Designing a minibinder against a phage integrase family protein

A tryptophan in a loop was the landmark of this site, on a phage integrase family protein from Labedaea rhizosphaerae. Beside it lay a largely hydrophobic stretch of helices, edged with arginines.

The target sequence: MWRCRALIAKHPCHGKSVKAPKAAQKRIVPWPEEQVWAVQKALPERFRVLVDLAAGLGLRQGECLGLAVEDVDFPHNVVHVRRQVKTVRHKHVFALPKYDKTRDVPLSEPVKLALAEHIHRFPPKAITLPWDVPDGQPRTVELLVTSVRRLEVAANELQPELLEEGSQGV

The starting binder, a helical protein of 77 residues: MTKKELYEVAEKNEEARRYAHYLDELDVTDEEIEEMRRRLEEMSDEELRELIRFLAKIDFPVGFMIVVIIAILEARR

Computed backbone of the complex, before any changes:
């Protein structure tokens, strides 16, 4: 029944109906295929998607690190660049992207496939960072690259202050 | 190869210093750094230098790779 093998070939190009306007492409540095492969092969597997985001979508480094699963609109082939991760006074924070502007970026098929595979192998993880400044309001998103922040209490904060203070020598 | 060793390279090498902050932005482990070093070590000096030039031209979240490559090249001297 679904063997309509040659029927469509009788209509060899019924109108050039490439109608969707190409989304505005950011100018990115062309990545030679050899260079992309070399970088990705060398990276730990959980970081390889960063190459696709940077090279394929032109995202800046903090934007790649701040990308959450909710920002990837698979049905509409778009990525919403809503935040970055940056360092303020030695602490990671979420912030608006550079120039304080969010933007939408077209999601190419190769990057879409890479993101889908990445999410399957490395499920997004809820990460909470303060907004803008280290004392800012906490914001929680499910980041695609989950190594950016581990919400572990630093061991040295648990160490002598929690044990006991009477260890004065004299 | 460890994160500490990469910071030591960055103290001695100005180009590596420019990228060393990425070691803190990605929670990469020493084991992951060593695995990446082993994979990059298969490349020649010319291939590694070409890769640095490429990585330096793009705004990218994998900039700590430049520090690892510089460490490899310095160790080969």

The binder's fourth helix lay against that tryptophan, Trp31, and against the target's Val39. Its third helix ran past the target's Ala42 to Arg46, and its fifth met the target's Leu43 and Leu50. All the structures and effects that follow were predicted by computation, with no experimental test. Each variant was made from, and compared with, the best design so far, which we call the reference.

1. M36G+L55K replaced the binder's Met36, which rested on the target's Ala42 and Leu43, and its Leu55, which rested on the target's Val39. The variant came out behind in the prediction. Glycine only grazed Ala42, and lysine found no lasting partner. Uncovering hydrophobic surface was a plausible cost, though neither change could be blamed separately.

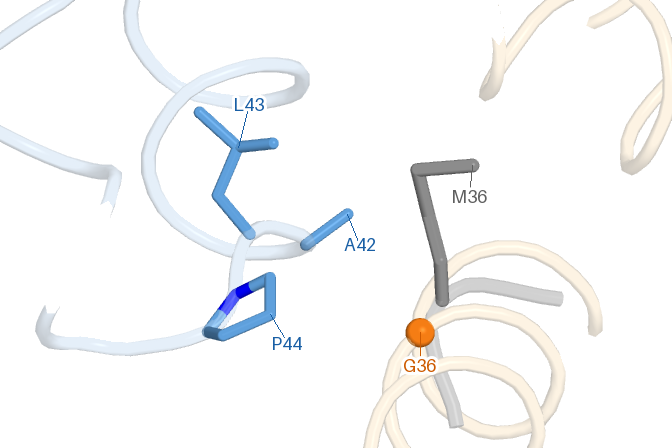
M36G beside the target's Ala42, Leu43 and Pro44, with the old side chain gray, the new one orange and target residues blue. Throughout, dashed lines are the polar contacts of just the one model drawn; a bond that most other predictions lack is treated as absent in the text.

2. D59E lengthened an acidic side chain in a binder loop, where Asp59 lay against the target's Arg60. The calculation showed no real preference, so the reference stayed. Glutamate left Arg60 and only brushed the target's Gln61, suggesting that the original contact contributed little.

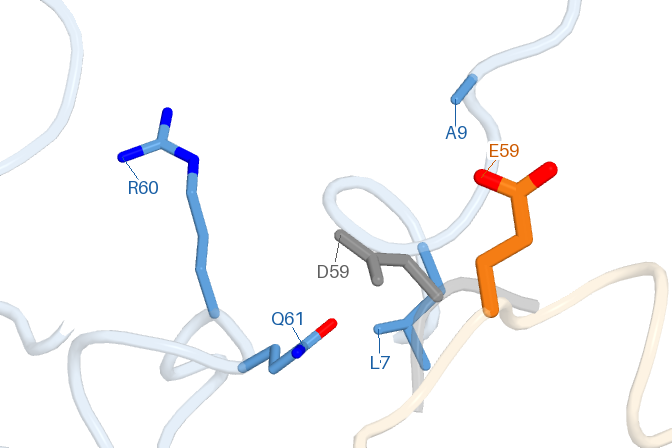
D59E with the target's Arg60 and Gln61.

3. E32I removed a glutamate from the binder's third helix that touched the target's Pro44 and formed a salt bridge with its Arg46. This change was expected to reduce affinity. Isoleucine settled against the target's Phe47, but the salt bridge was gone, as were the backbone hydrogen bonds from the binder's Asp27 to the target's Arg46 and Ser147. A hydrophobic contact apparently could not replace that polar network.

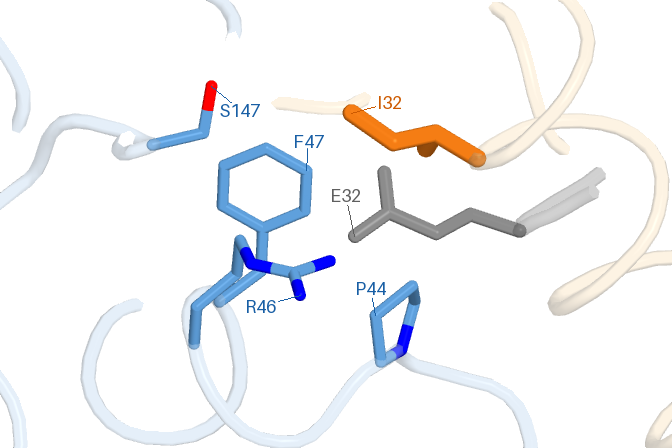
E32I among the target's Pro44, Arg46, Phe47 and Ser147.

4. D59R reversed the charge of the binder's Asp59, the neighbor of the target's Arg60. The variant came out level in the prediction and was not kept. The new arginine made only glancing contact with the target's Gln61. With either charge tolerated, this position seemed to supply no important electrostatic attraction.

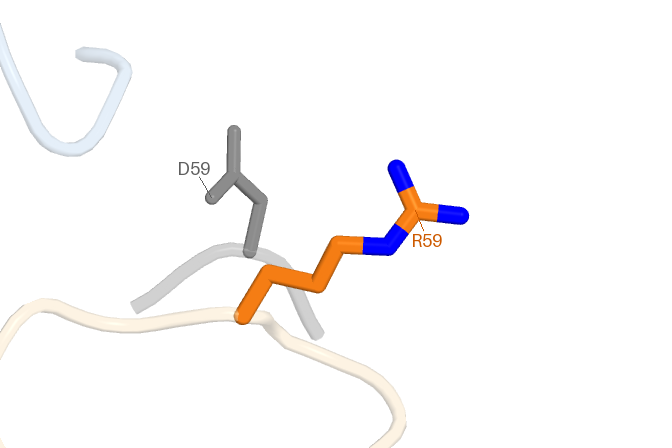
D59R, with the old binder laid onto the new pose and no target residue near enough to draw.

5. L40D+F54L altered the binder's Leu40, which touched the target's Ala42, and its Phe54, which spread over the target's Trp31, Pro32, Gln35 and Val39. The calculation disfavored the pair. The binder shifted, aspartate made no stable contact, and the smaller leucine kept Gln35 and Val39 but lost Trp31 and Pro32. The new charge, the missing ring or both may have been responsible.

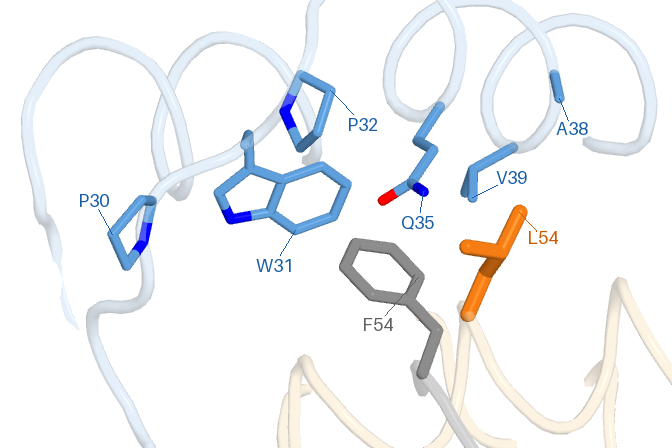
F54L facing the target's Trp31, Pro32, Gln35 and Val39.

6. L26F+F60Y enlarged two binder loop residues: Leu26, against the target's Phe47 and Leu65, and Phe60, against its Ala54. Predicted affinity was essentially unchanged, and the reference stood. Phe26 reached the target's Leu50 as well, while Tyr60 left Ala54 and merely skimmed the target's Gln61. A gain may have offset a loss, or neither may have mattered much.

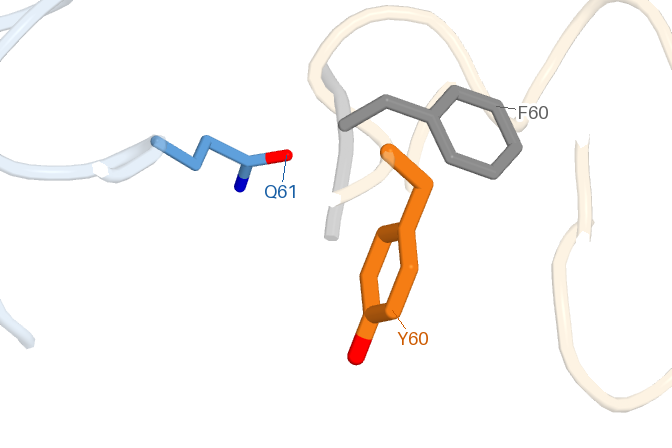
F60Y near the target's Gln61, with the old binder laid onto the new pose.

7. I69A trimmed a residue in the binder's fifth helix that had no lasting contact with the target. The calculation was indifferent, and the change was set aside. Alanine stayed clear of the target too, so the larger side chain appeared unnecessary for this interface.

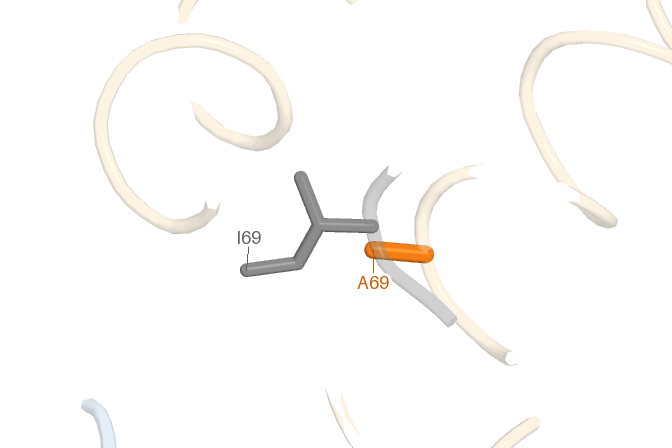
I69A, with no target residue close enough to be shown.

8. F54Y+D59S added a hydroxyl to the binder's ring beside the target's Trp31 and removed the acid beside its Arg60. This variant tied with the reference in the prediction and did not replace it. Tyrosine preserved the packing on the target's Trp31, Pro32, Gln35 and Val39, while serine scarcely reached its Gln61. Either aromatic ring seemed able to cover this patch.

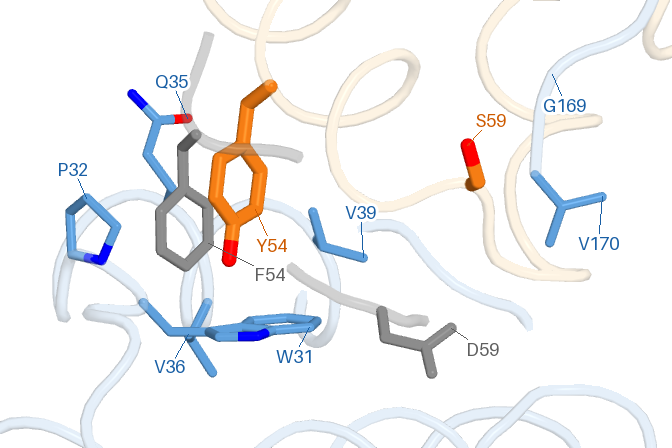
F54Y+D59S, with target residues including Trp31, Pro32, Gln35 and Val39.

9. E32V+F54M replaced both the binder's salt-bridge partner for the target's Arg46 and its ring over the target's Trp31 and Pro32. The variant came out far behind in the prediction. Valine leaned on the target's Phe47, as isoleucine had, and the binder's Asp27 again lost its backbone hydrogen bonds. Methionine held Trp31 but gave up Pro32. Losing the acid probably contributed, given variant 3, but the share due to methionine was unresolved.

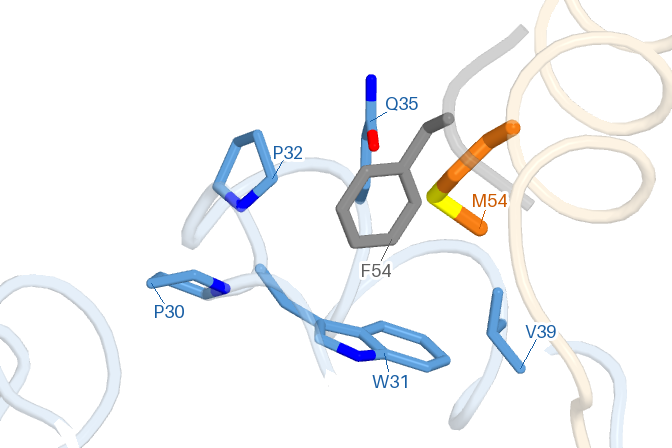
F54M against the target's Trp31, Pro32, Gln35 and Val39.

10. L40K put a positive charge in place of the binder's Leu40, next to the target's Ala42. It was expected to reduce affinity sharply. Yet lysine still touched Ala42, and the contacts did not explain the drop. Since the variant with aspartate here also fell behind, this position may tolerate charge poorly, perhaps because leucine helps the binder's own helices pack.

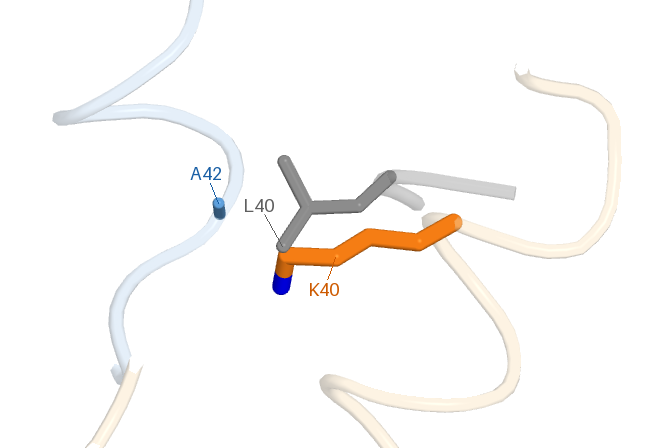
L40K next to the target's Ala42.

11. E32Y exchanged the binder's glutamate, paired with the target's Arg46, for a large polar aromatic residue. The calculation strongly disfavored it. Tyrosine lay on the target's Pro44 and Phe47 and even hydrogen-bonded to Arg46, but the backbone bonds of the binder's Asp27 disappeared once more. A neutral hydrogen bond seemed no substitute for the carboxylate, which may hold Arg46 in position for the adjacent binder loop.

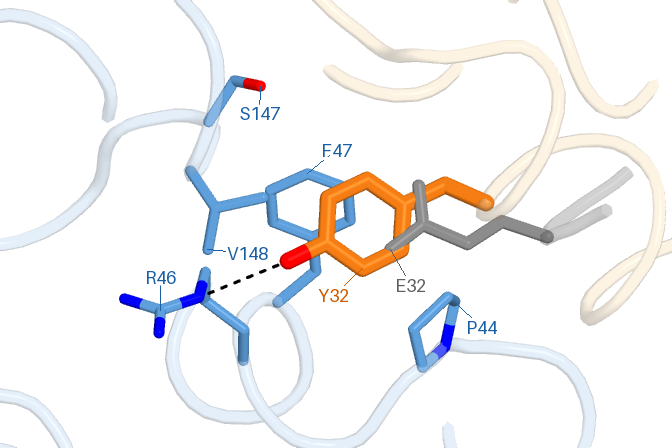
E32Y with the target's Pro44, Arg46, Phe47 and Ser147.

12. K3R+E25I changed the binder's Lys3, which had no stable target contact, and its Glu25, which brushed the target's Thr87, His92 and Val148. The pair came out ahead in the prediction and became the reference. Arg3 made no firm contact in this model, Ile25 lightly touched the target's Gln61 and Leu65, and the binder's Leu51 gained contact with the target's Ala38. Removing a charge near hydrophobic surface may have helped, but such faint contacts explained little, and neither change was tested alone.

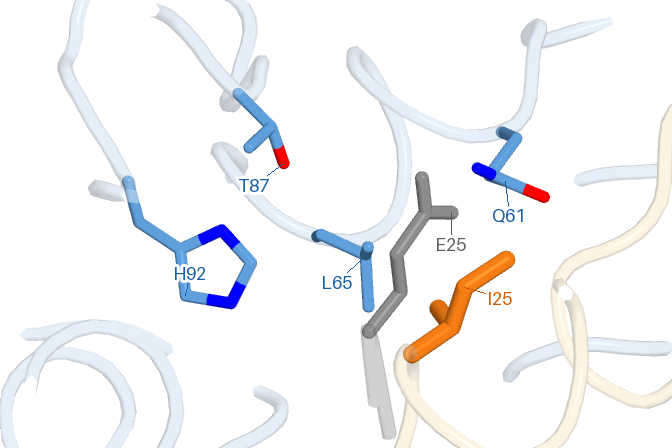
E25I among the target's Gln61, Leu65, Thr87 and His92.

13. L51Q+P61G changed the binder's Leu51, on the target's Ala38, and its Pro61, which sat at the start of the fifth helix against the target's Leu50, Gln61 and Leu65. Predicted affinity hardly moved, and neither change was retained. Both new residues made only slight contact, while the binder's Ile25 gained packing on the target's His92 and Thr146 and a backbone hydrogen bond with its Ser147. These gains may have compensated, or proline may have been contributing little.

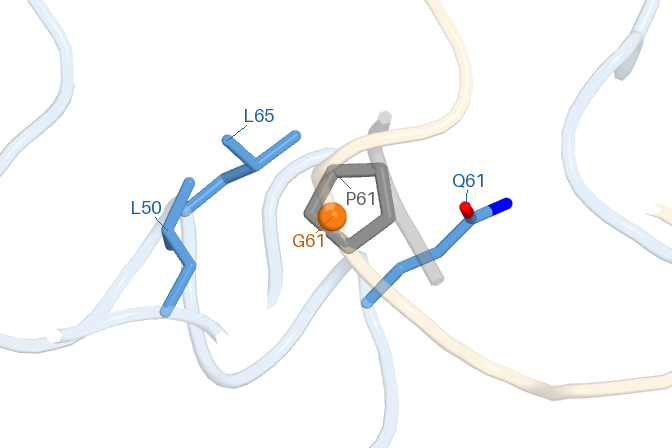
P61G opposite the target's Leu50, Gln61 and Leu65.

14. P61L placed a larger hydrophobic side chain where the binder's proline met the target's Leu50, Gln61 and Leu65. The change was expected to enhance affinity, and this variant became the reference. Leucine kept the same partners, while the binder's Leu55 packed on the target's Val39 and its Arg39 formed a salt bridge with the target's Glu45. Leucine probably filled the space between the target's leucines better than proline or glycine could.

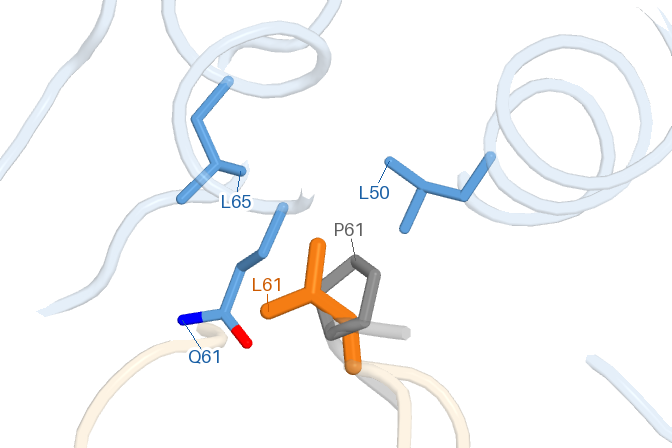
P61L against the target's Leu50, Gln61 and Leu65.

15. T29Q+R39G altered the binder's Thr29, which grazed the target's Arg46, and its Arg39, which hydrogen-bonded to the target backbone from Lys41 to Leu43 and paired with Glu45. The calculation rated the variant about equal, leaving the reference in place. The binder shifted, glutamine still only grazed Arg46, and glycine lost the arginine's contacts. Those bonds may have been worth less than they looked, partly because the arginine also sat near the like charge of the target's Arg48.

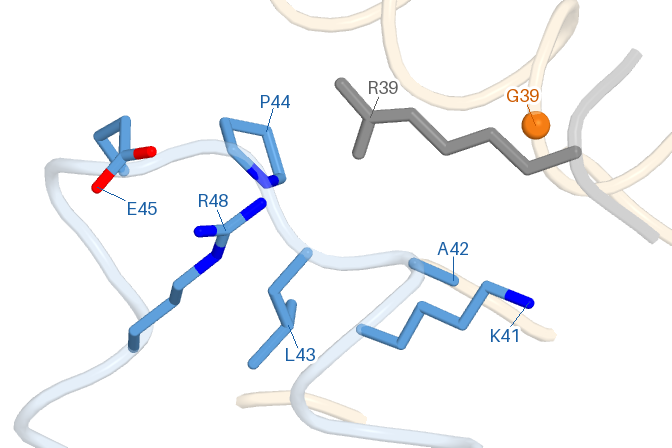
R39G beside the target's Lys41, Ala42, Leu43, Glu45 and Arg48.

16. R3Q+M36S replaced the binder's Arg3, which in this reference lay against the target's similarly charged Arg149, and its Met36, now resting on the target's Pro44. The prediction was a draw, and the pair was dropped. Glutamine lost touch with the target, while serine kept Pro44 and hydrogen-bonded to the backbone of the target's Ala42. Neither old side chain appeared essential, although opposing effects could have cancelled.

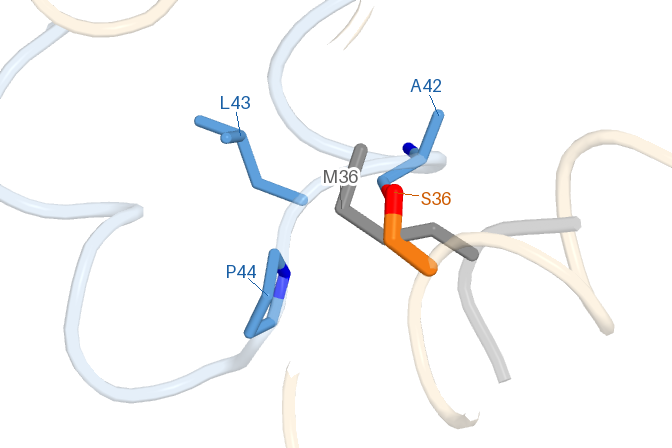
R3Q+M36S's change at position 36, with the target's Ala42, Leu43 and Pro44.

17. T29W+I58M changed the binder's Thr29, at the fringe of the target's Arg46, and its Ile58, on the target's Trp31. No appreciable difference in affinity was expected, so the reference remained. Tryptophan packed against Arg46 and methionine kept Trp31, but the binder lost backbone hydrogen bonds with the target's Ser147 and Arg149. The extra packing may simply have been traded against those bonds.

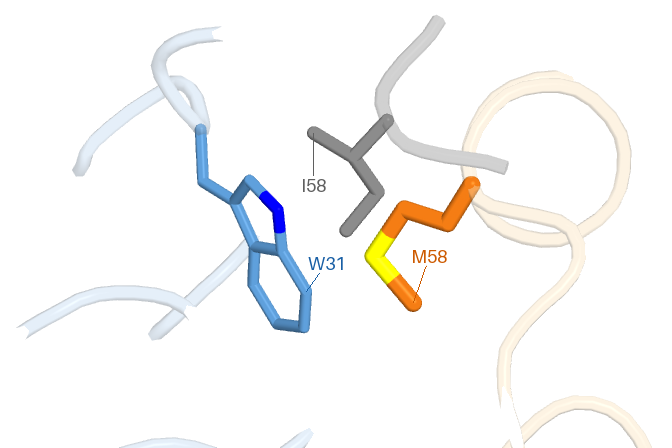
I58M beside the target's Trp31.

The best design overall was variant 14, carrying K3R+E25I+P61L. It came out far ahead of the starting binder in the prediction, with a confidently modelled interface.

Its sequence: MTRKELYEVAEKNEEARRYAHYLDILDVTDEEIEEMRRRLEEMSDEELRELIRFLAKIDFLVGFMIVVIIAILEARR

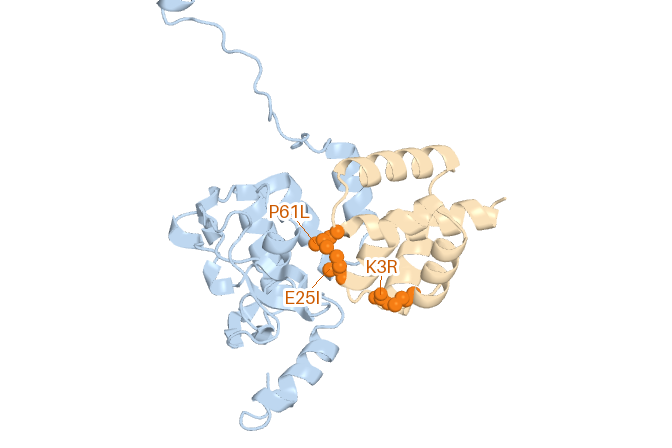
The whole final complex, with the target pale blue, the binder pale orange and the side chains that differ from the start as orange spheres.

So what did this target want? The predictions favored a hydrophobic center with an acidic anchor at its edge. At binder position 61 they favored leucine, against the target's Leu50, Gln61 and Leu65, and at position 32 they favored glutamate, paired with the target's Arg46 alongside the binder's Asp27. Position 40 did best as leucine. Position 54 accepted phenylalanine or tyrosine over the target's Trp31 and Pro32, while nonaromatic replacements fell behind, though only ever in paired changes. The binder's Leu55, Val62 and Met65 completed the modelled cover over the target's Val39 and Leu43. Isoleucine at 25 and arginine at 3 were favored together, with the credit undivided.

Binder positions 59 and 69 looked permissive, as did 29 and 39 in paired changes. The predictions argued against trading the acid at 32 for a hydrophobic or aromatic residue, against charge at 40, especially lysine, and against combining glycine at 36 with lysine at 55.